An antibody Fv against a DUF1918 domain-containing protein

The starting design is an antibody Fv that sits across strands and loops of its target, a DUF1918 domain-containing protein from Nocardioidaceae. All structures and binding changes here are computational predictions, unconfirmed by measurement.

Target: MDNEPNVILRGGPADGEVRRLPELGEPMPYEDEGGGSITYFDTGETAEQAGVALRVYEPHRRPG

Starting design: VH: QVQLLQSGAELVRPGSSVKISCKASGYTFTNDEMHWVKQRPGQGLEWIGQINLDDGTTHYNGNFRDKATLTADKSSSTAYMHLSSLTSEDSAVYFCAREDDKTLSMAYWGQGTLVTVSA VL: DIQMTQSPASLSVSVGETVTITCRASENIRLLLIWYQQKQGKSPQLLVYAASKLADGVPSRFSGSGSGTQYSLKINSLQSEDFGSYYCQHYGNDSLTFGAGTKLEIK

This is the structural model for those sequences.
């Protein structure tokens, strides 16, 4: 099914949201409400939600 | 087509300073992070720091915090690196590199600026 | 800071051979691993991102793999244009670190 989600976002402004990405492993840019941008990256972990396997993506932070 | 054009080679004396530039052109960036990287002759790559070209926010490798100062001019899409108190250890090629959100990497590199510190 | 241990430091090989370059991180870096290629006298170029994804225009004889703390770059059927230096890099949530590099030389 082309509409099934394959990604869950963990952390950051999109925490808990699901997505359907055409290719797993590709980083996912995300624009938050303040106009800033954050990139979510594939962690390699898998989570299950309602019987659907979802790849976990987490926000990238720049080193300080 | 993204291009990063760096200022020309520098021949300078120990104890002096140098400021090199990196001008970005060729498309509208969604990621404003510009990185600087050092490479001594025959050696590997060493990250110096990064600067956000939009708001000027900087992050440094601790080894360079007292050596390099990064600044930017948003209106010209130009990043600058000032190197102070130069010694022979600072003789290197210095690259600027622009970050890309799609790859989460330094996807675009300048041509490098050779700095030679010689008595 | 995360340490990146890259091996070998240099490798002398012939055209047509297959090579593997490895990069070991001091802690789990969760696929935030990038490979760059640098030909003699040139700027580095992006080769692999997100541990295994080929950048646009990179030949399919290159492949990246790995997870956790161990990552590899493999070059199948080496071509003459592949000689040069290769660097891994971690750009994660708390560090940005290059490996020391691997110089790939013609035998």
């Amino acid at each position: 099914m082309d509409n099934e989600p394959n990604v869950i976002l963990r952390g950051g402004p999109a925490d808990g949201e699901v997505r359907r990405l055409p290719e797993l492993g590709e980083p996912m840019p995300y624009e938050d409400e303040g106009g800033g941008s954050i990139t979510y990256f594939d962690t390699g972990e898998t989570a299950e939600q309602a019987g659907v396997a979802l790849r976990v993506y987490e926000p990238h932070r720049r080193p300080g | 087509q993204v291009q990063l054009l760096q200022s020309g080679a520098e021949l300078v004396r120990p104890g002096s300073s140098v400021k090199i530039s990196c001008k970005a052109s060729g498309y509208t960036f969604t990621n404003d992070e510009m990185h600087w990287v050092k490479q001594r002759p025959g050696q590997g790559l060493e990250w110096i720091g990064q600067i956000n070209l939009d708001d000027g926010t900087t992050h440094y490798n601790g080894n360079f915090r007292d050596k390099a100062t990064l600044t930017a001019d948003k209106s010209s899409s130009t990043a600058y690196m000032h190197l102070s108190s130069l010694t022979s250890e600072d003789s290197a090629v210095y690259f600027c590199a622009r970050e890309d959100d799609k790859t989460l990497s330094m996807a675009y590199w300048g041509q490098g600026t050779l700095v030679t510190v010689s008595a | 800071d995360i340490q990146m241990t890259q091996s070998p430091a240099s490798l002398s090989v012939s055209v047509g051979e297959t090579v593997t370059i490895t990069c070991r991180a001091s802690e789990n870096i969760r696929l935030l691993l990038i490979w760059y290629q640098q030909k003699q006298g040139k700027s580095p170029q992006l080769l692999v991102y997100a541990a295994s994804k080929l950048a646009d225009g990179v030949p399919s004889r290159f492949s990246g793999s790995g997870s956790g703390t161990q990552y590899s770059l493999k070059i199948n059927s080496l071509q003459s244009e592949d000689f040069g230096s290769y660097y891994c890099q971690h750009y994660g949530n708390d560090s940005l670190t290059f490996g020391a590099g691997t110089k790939l030389e013609i035998k």

Numbering is sequential along each chain. Binder residues are marked VH or VL, and unmarked residues belong to the target.

VH Leu104 and VL Leu32 rest against Phe41 and His60, with VH Leu104 also reaching Pro27 and Thr39. VL Tyr91 lies against His60, and VL Tyr49 against Glu26 and Pro27. Salt bridges join VL Arg30 to Glu58, VL Lys53 to Glu23, and VH Glu33 and VH Glu99 to Arg62. Each trial is built on and compared with the reference, the best design so far.

As a result of VH H59R + VL L32D, predicted affinity decreases. VH His59 had hydrogen-bonded to the Pro63 backbone, and VL Leu32 had covered Phe41 and His60. The variant cannot be placed reliably, so its contacts are unknown. A carboxylate against an aromatic face is plausibly costly, though either swap could be responsible.

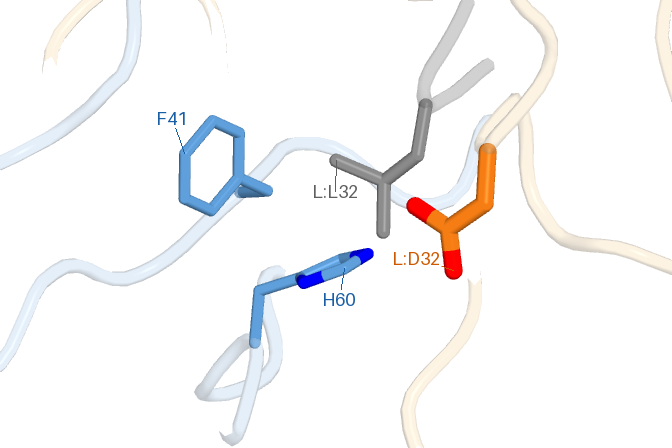
VL L32D beside Phe41 and His60, with the old side chain gray, the new one orange and target residues blue. Here and below, any dashes link polar atoms that lie close in one sampled model; a bond that most other predictions lack is treated as absent in the text.

With VH Q50R + VL N93E, predicted affinity rises. VL Asn93 had hydrogen-bonded to the Arg61 backbone, whereas VL Glu93 lies against that residue. VH Arg50 only grazes Arg62, much as the glutamine did. An acid may suit this arginine-rich loop, but it forms no salt bridge, and the two swaps are not separated. Both carry forward into the new reference.

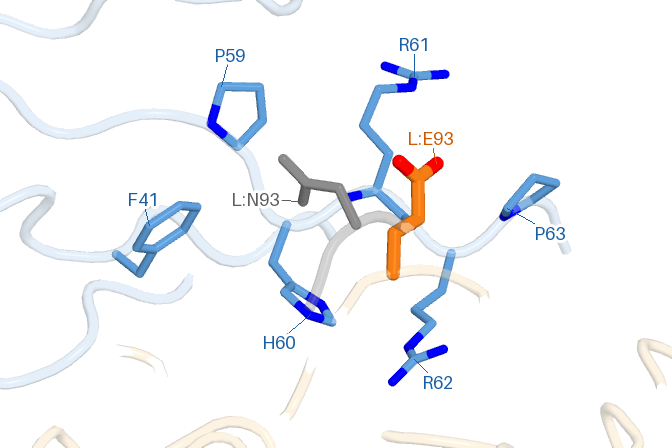
VL N93E beside the target stretch from Pro59 to Pro63.

Against the reference, VL Y91H + VL E93T is predicted to bind worse. VL His91 still touches His60 but lacks the tyrosine's backbone hydrogen bond to it, and the short VL Thr93 only brushes Arg61. VH Leu104 also leaves Pro27 and Thr39. A looser hold on the His60 loop may unsettle the neighboring contacts.

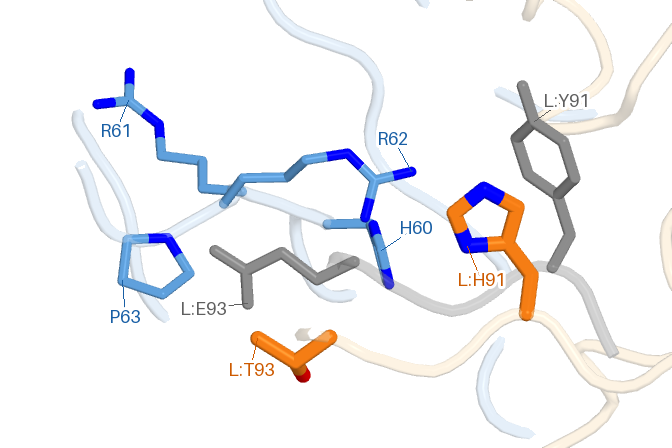
VL Y91H + VL E93T beside His60, Arg61, Arg62 and Pro63.

VL L32Y + VL L96G is predicted to weaken binding greatly. VL Tyr32 keeps the leucine's contact with His60 but loses Phe41, the pose shifts, and VL Gly92 gives up its backbone hydrogen bond to His60. The ring may fit poorly here. VL Leu96 had no lasting target contact, but replacing it with glycine could loosen its loop.

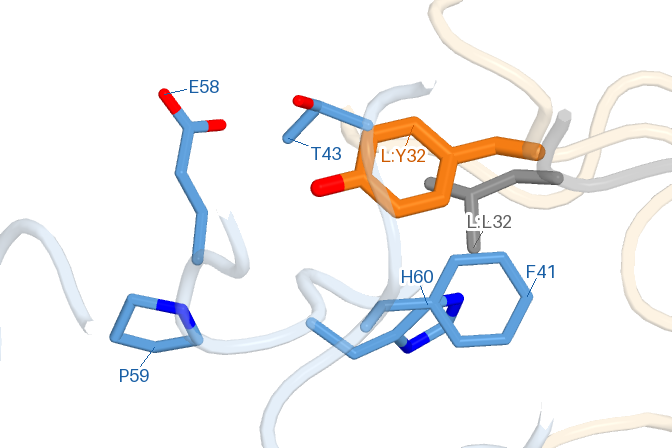
VL L32Y beside Phe41, Thr43 and His60.

As a result of VH L104H + VL K53Y, computed affinity drops sharply. No dependable pose emerges. Histidine puts a polar ring where VH Leu104 spanned Pro27, Thr39, Phe41 and His60, while tyrosine removes the charge that VL Lys53 paired with Glu23. Either could explain the loss.

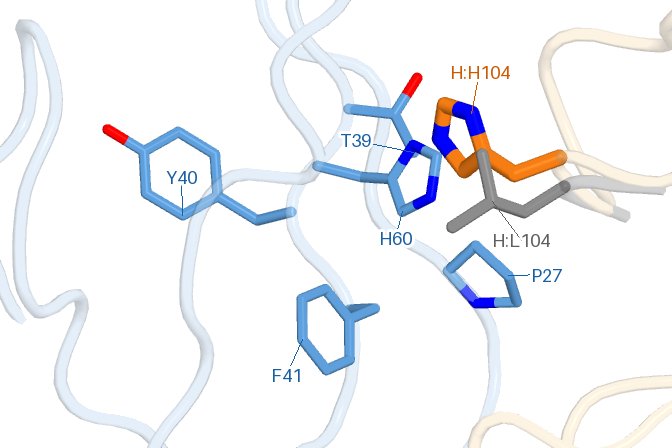
VH L104H, laid onto the earlier design's pose, beside Pro27, Thr39, Phe41 and His60.

When the binder takes VH R50K + VL L31N, its predicted affinity falls steeply. Its placement becomes uncertain. VH Arg50 had only skimmed Arg62, and lysine keeps its charge. VL Leu31 had rested on Thr43 and Gly44, so the smaller, polar asparagine is a reasonable but unproven suspect.

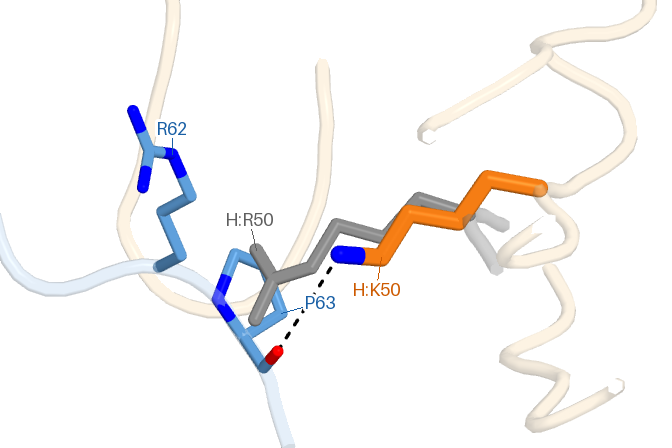
VH R50K beside Arg62 and Pro63.

Relative to the reference, VH E33R + VL Y91E is predicted to be far worse. VH Glu33 had lain against Arg62, where an arginine would face a like charge. VL Glu91 removes the ring that met His60. Both seem unfavorable, but there is no trustworthy pose to confirm either reading.

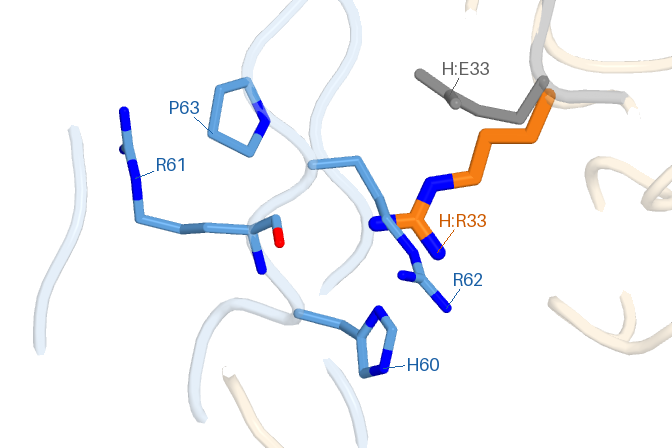
VH E33R, laid onto the earlier design's pose, beside Arg61, Arg62 and Pro63.

VH K102R + VL Y91F is predicted to strengthen binding. VL Phe91 keeps both the packing and the backbone hydrogen bond with His60, so the tyrosine hydroxyl appears dispensable. VH Arg102, like the lysine, stays at the fringe of Glu26 and Pro27. The contacts do not explain the gain, and VL Gly92 even loses its hydrogen bond to His60. This pair joins the reference.

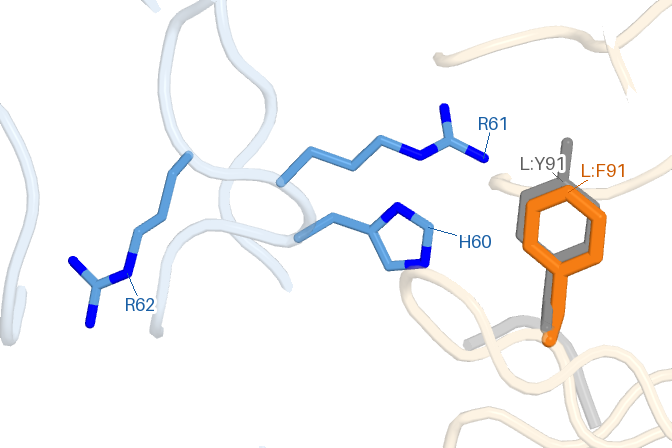
VL Y91F beside His60, Arg61 and Arg62.

After VH D101E + VL R30K, predicted affinity roughly holds. VL Lys30 reproduces the arginine's salt bridge to Glu58 and its packing on Phe41 and Thr43, suggesting that either long cation serves. The longer VH Glu101 reaches Pro29 and hydrogen-bonds to Ser37, with no net benefit for the pair. Neither swap is kept.

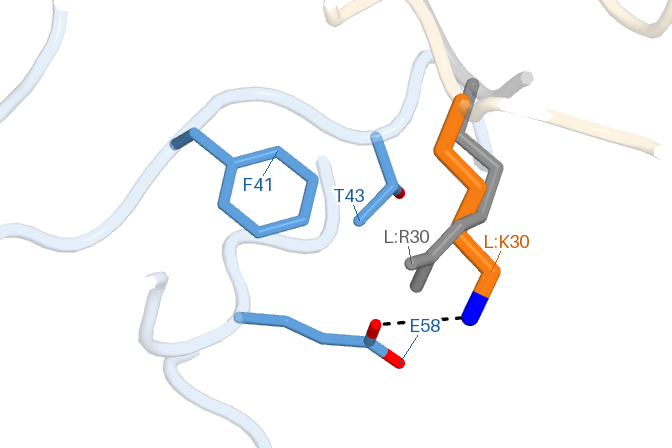
VL R30K beside Phe41, Thr43 and Glu58.

With VH R102E + VL F91L, modelled affinity falls a long way. VL Leu91 has no stable contact where the ring met His60, and VH Glu102 puts an acid where the arginine lay near Glu26. The pose moves, taking VH Leu104 off Pro27 and Thr39 and VL Arg30 off Phe41. Hydrophobicity alone may not be enough at VL position 91.

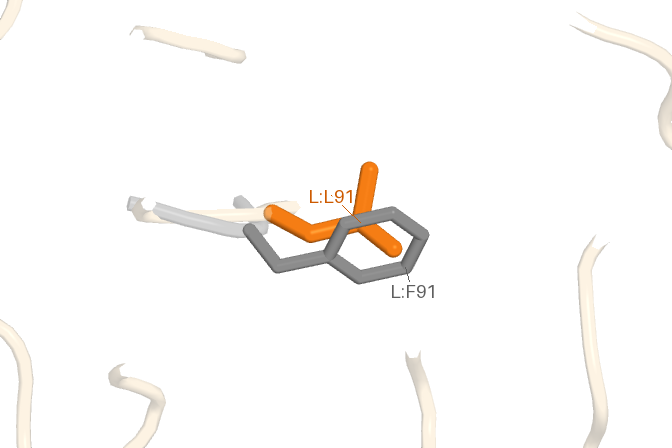
VL F91L, with the old binder laid onto the new pose and no target residue close enough to draw.

Compared with the reference, VL Y49W + VL E93D is predicted to bind far worse. The model settles on no clear arrangement. Tryptophan is bulkier than VL Tyr49 and lacks the hydroxyl available for bonding to Glu26. Aspartate keeps the charge of VL Glu93 but shortens the side chain that lay along Arg61. This trial cannot separate the two.

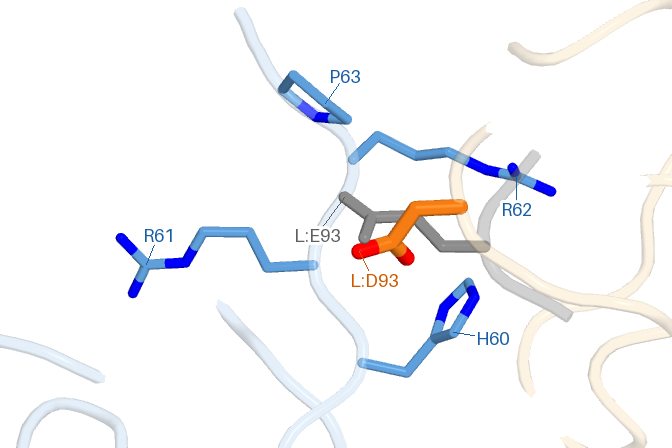
VL E93D beside His60, Arg61, Arg62 and Pro63.

VL K53S + VL F91V is expected to weaken binding severely. Serine cannot replace the salt bridge from VL Lys53 to Glu23 and is probably too short to reach the Leu24 backbone. Valine offers His60 no flat ring. Both ends of the interface may suffer, although the variant's position is too uncertain to tell.

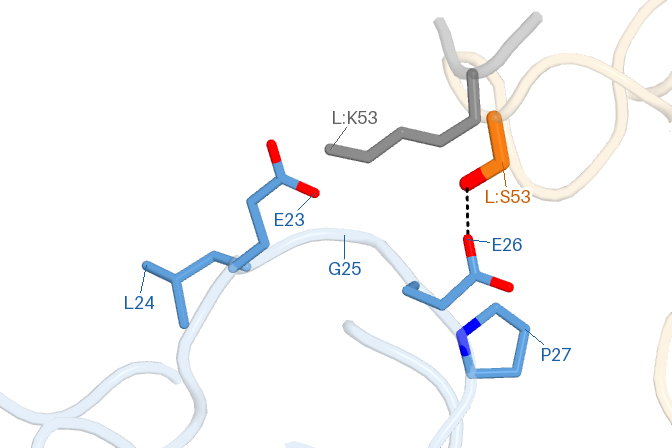
VL K53S beside the loop from Glu23 to Pro27.

As a result of VH R102F + VL E93A, predicted affinity decreases greatly. Phenylalanine removes the positive charge near Glu26, and alanine removes the acid and most of the side chain that met Arg61. No reliable complex is obtained, so these remain possible explanations.

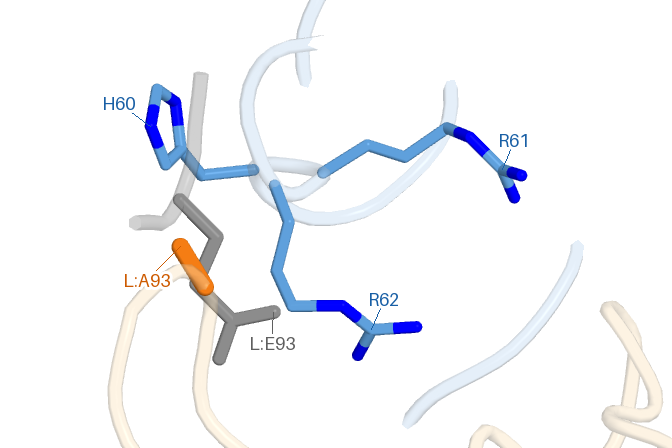
VL E93A beside His60, Arg61 and Arg62.

Through VH L104V + VL L31M, computed affinity falls sharply. VH Val104 touches Pro27, Thr39 and His60 just as the leucine did, while VL Met31 keeps Thr43 but loses Asp42 and Gly44. These modest changes hardly explain so large a drop. The shape of one or both leucines may matter, since both replacements are also nonpolar.

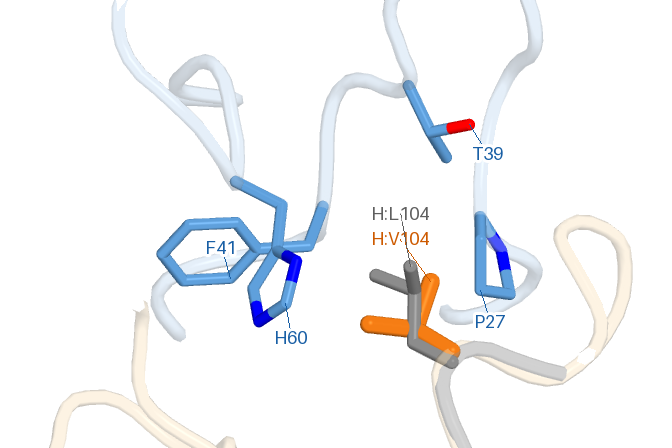
VH L104V beside Pro27, Thr39, Phe41 and His60.

Against the reference, VH R102Y + VL L32T is predicted to be much worse. VH Tyr102 gains a hydrogen bond to Glu26 and lies against Pro27 and Pro29, but the smaller VL Thr32 lets go of Phe41 and His60. The binder shifts, and VH Leu104 leaves Pro27 and Thr39. New contacts at the edge apparently cannot make up for losses in the center.

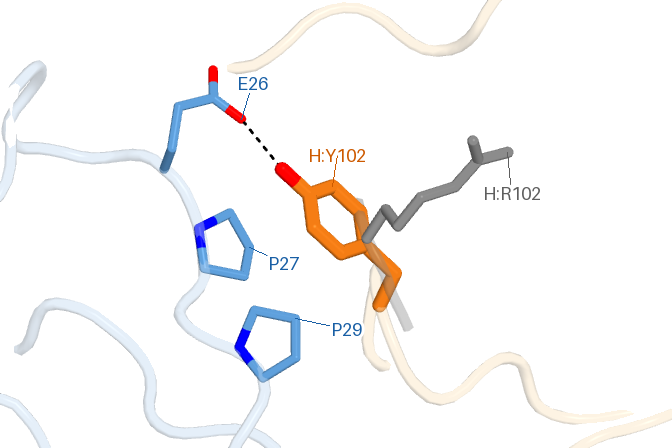
VH R102Y beside Glu26, Pro27 and Pro29.

VH T103S + VL R30G is predicted to weaken binding substantially. Glycine removes the salt bridge to Glu58 and the packing on Phe41 and Thr43, and the binder adopts a different pose, with VL Gly30 near Ser37. VH Thr103 had only brushed Pro27, so losing the arginine is the likelier cause.

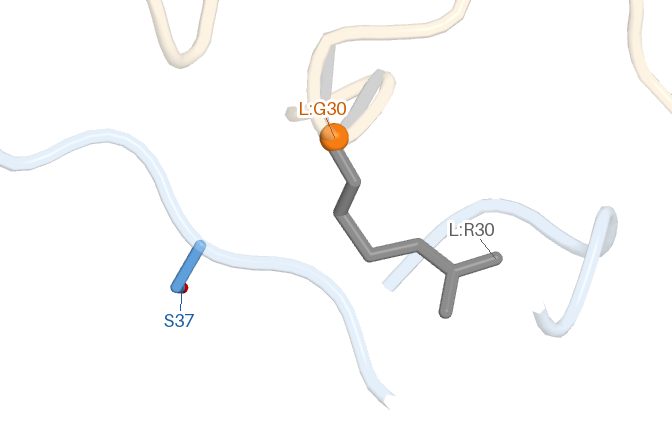
VL R30G, with the old binder laid onto the new pose, beside Ser37.

Following VL K53R + VL E93D, predicted affinity drops steeply. VL Arg53 keeps the Glu23 salt bridge and adds one to Glu26, though it loses the hydrogen bond to the Leu24 backbone. VL Asp93 still lies against Arg61 and also bonds to its backbone. The contacts look favorable and do not account for the result.

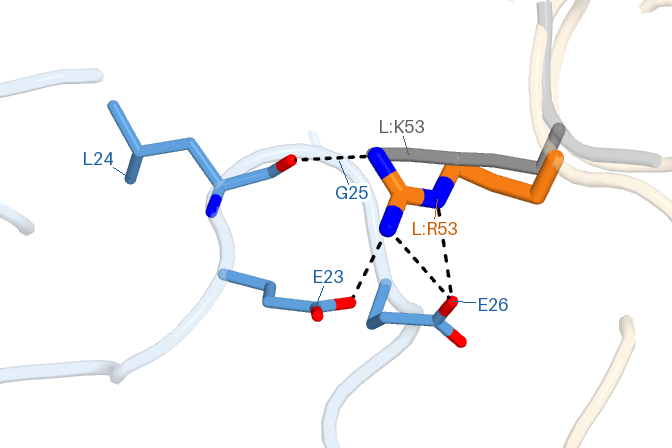
VL K53R beside Glu23, Leu24, Gly25 and Glu26.

With VH N31S + VL K53R, predicted affinity stays about level. VH position 31 makes no lasting target contact either way. VL Arg53 bridges Glu23 and Glu26, this time retaining the Leu24 hydrogen bond. Arginine therefore seems tolerated, which points to VL E93D as the liability in the previous trial and leaves VL Y49W, its earlier partner, unjudged. The reference is unchanged.

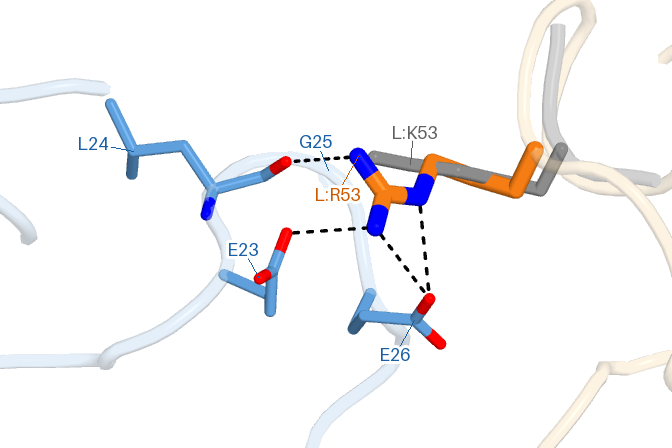
VL K53R next to the loop from Glu23 to Glu26.

The best design overall carries VH Q50R + VH K102R + VL Y91F + VL N93E. It is predicted to bind far better than the start, with moderate confidence in the modelled interface. VH Glu99 now forms its salt bridge with Arg61, which also touches VL Glu93 and, despite the like charge, VH Arg50.

Final design: VH: QVQLLQSGAELVRPGSSVKISCKASGYTFTNDEMHWVKQRPGQGLEWIGRINLDDGTTHYNGNFRDKATLTADKSSSTAYMHLSSLTSEDSAVYFCAREDDRTLSMAYWGQGTLVTVSA VL: DIQMTQSPASLSVSVGETVTITCRASENIRLLLIWYQQKQGKSPQLLVYAASKLADGVPSRFSGSGSGTQYSLKINSLQSEDFGSYYCQHFGEDSLTFGAGTKLEIK

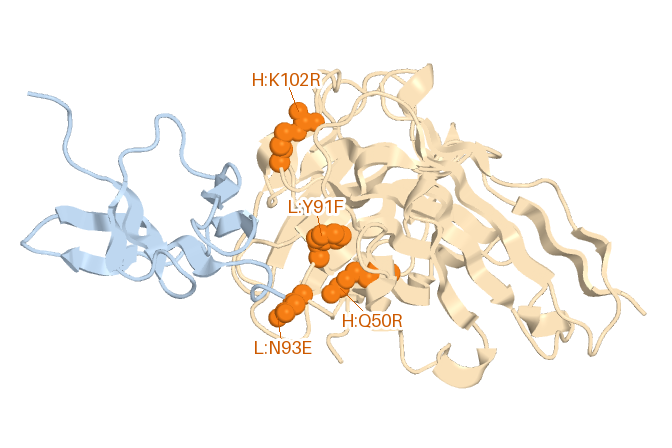
The whole final complex, with the target pale blue, the binder pale orange and side chains that differ from the start as orange spheres.

The predictions favor close nonpolar packing over Pro27, Thr39, Phe41, His60 and the Asp42 to Gly44 stretch. This comes from leucines at VH 104, VL 31 and VL 32, and from a phenylalanine or tyrosine at VL 91 against His60. Around that center they favor complementary charges: lysine or arginine at VL 30 for Glu58 and at VL 53 for Glu23, and glutamate at VH 99 and VL 93 beside Arg61. VL Tyr49 holds Glu26 and Pro27, and the better designs keep a basic residue nearby at VH 102.

The predictions argue against resizing the leucines or making them polar, removing the six-membered ring at VL 91, stripping the charge from VL 30 or VL 53, and shortening VL Glu93, even to aspartate. Every trial pairs two swaps, so these preferences are inferences, and added hydrogen bonds or salt bridges do not by themselves signal better predicted binding.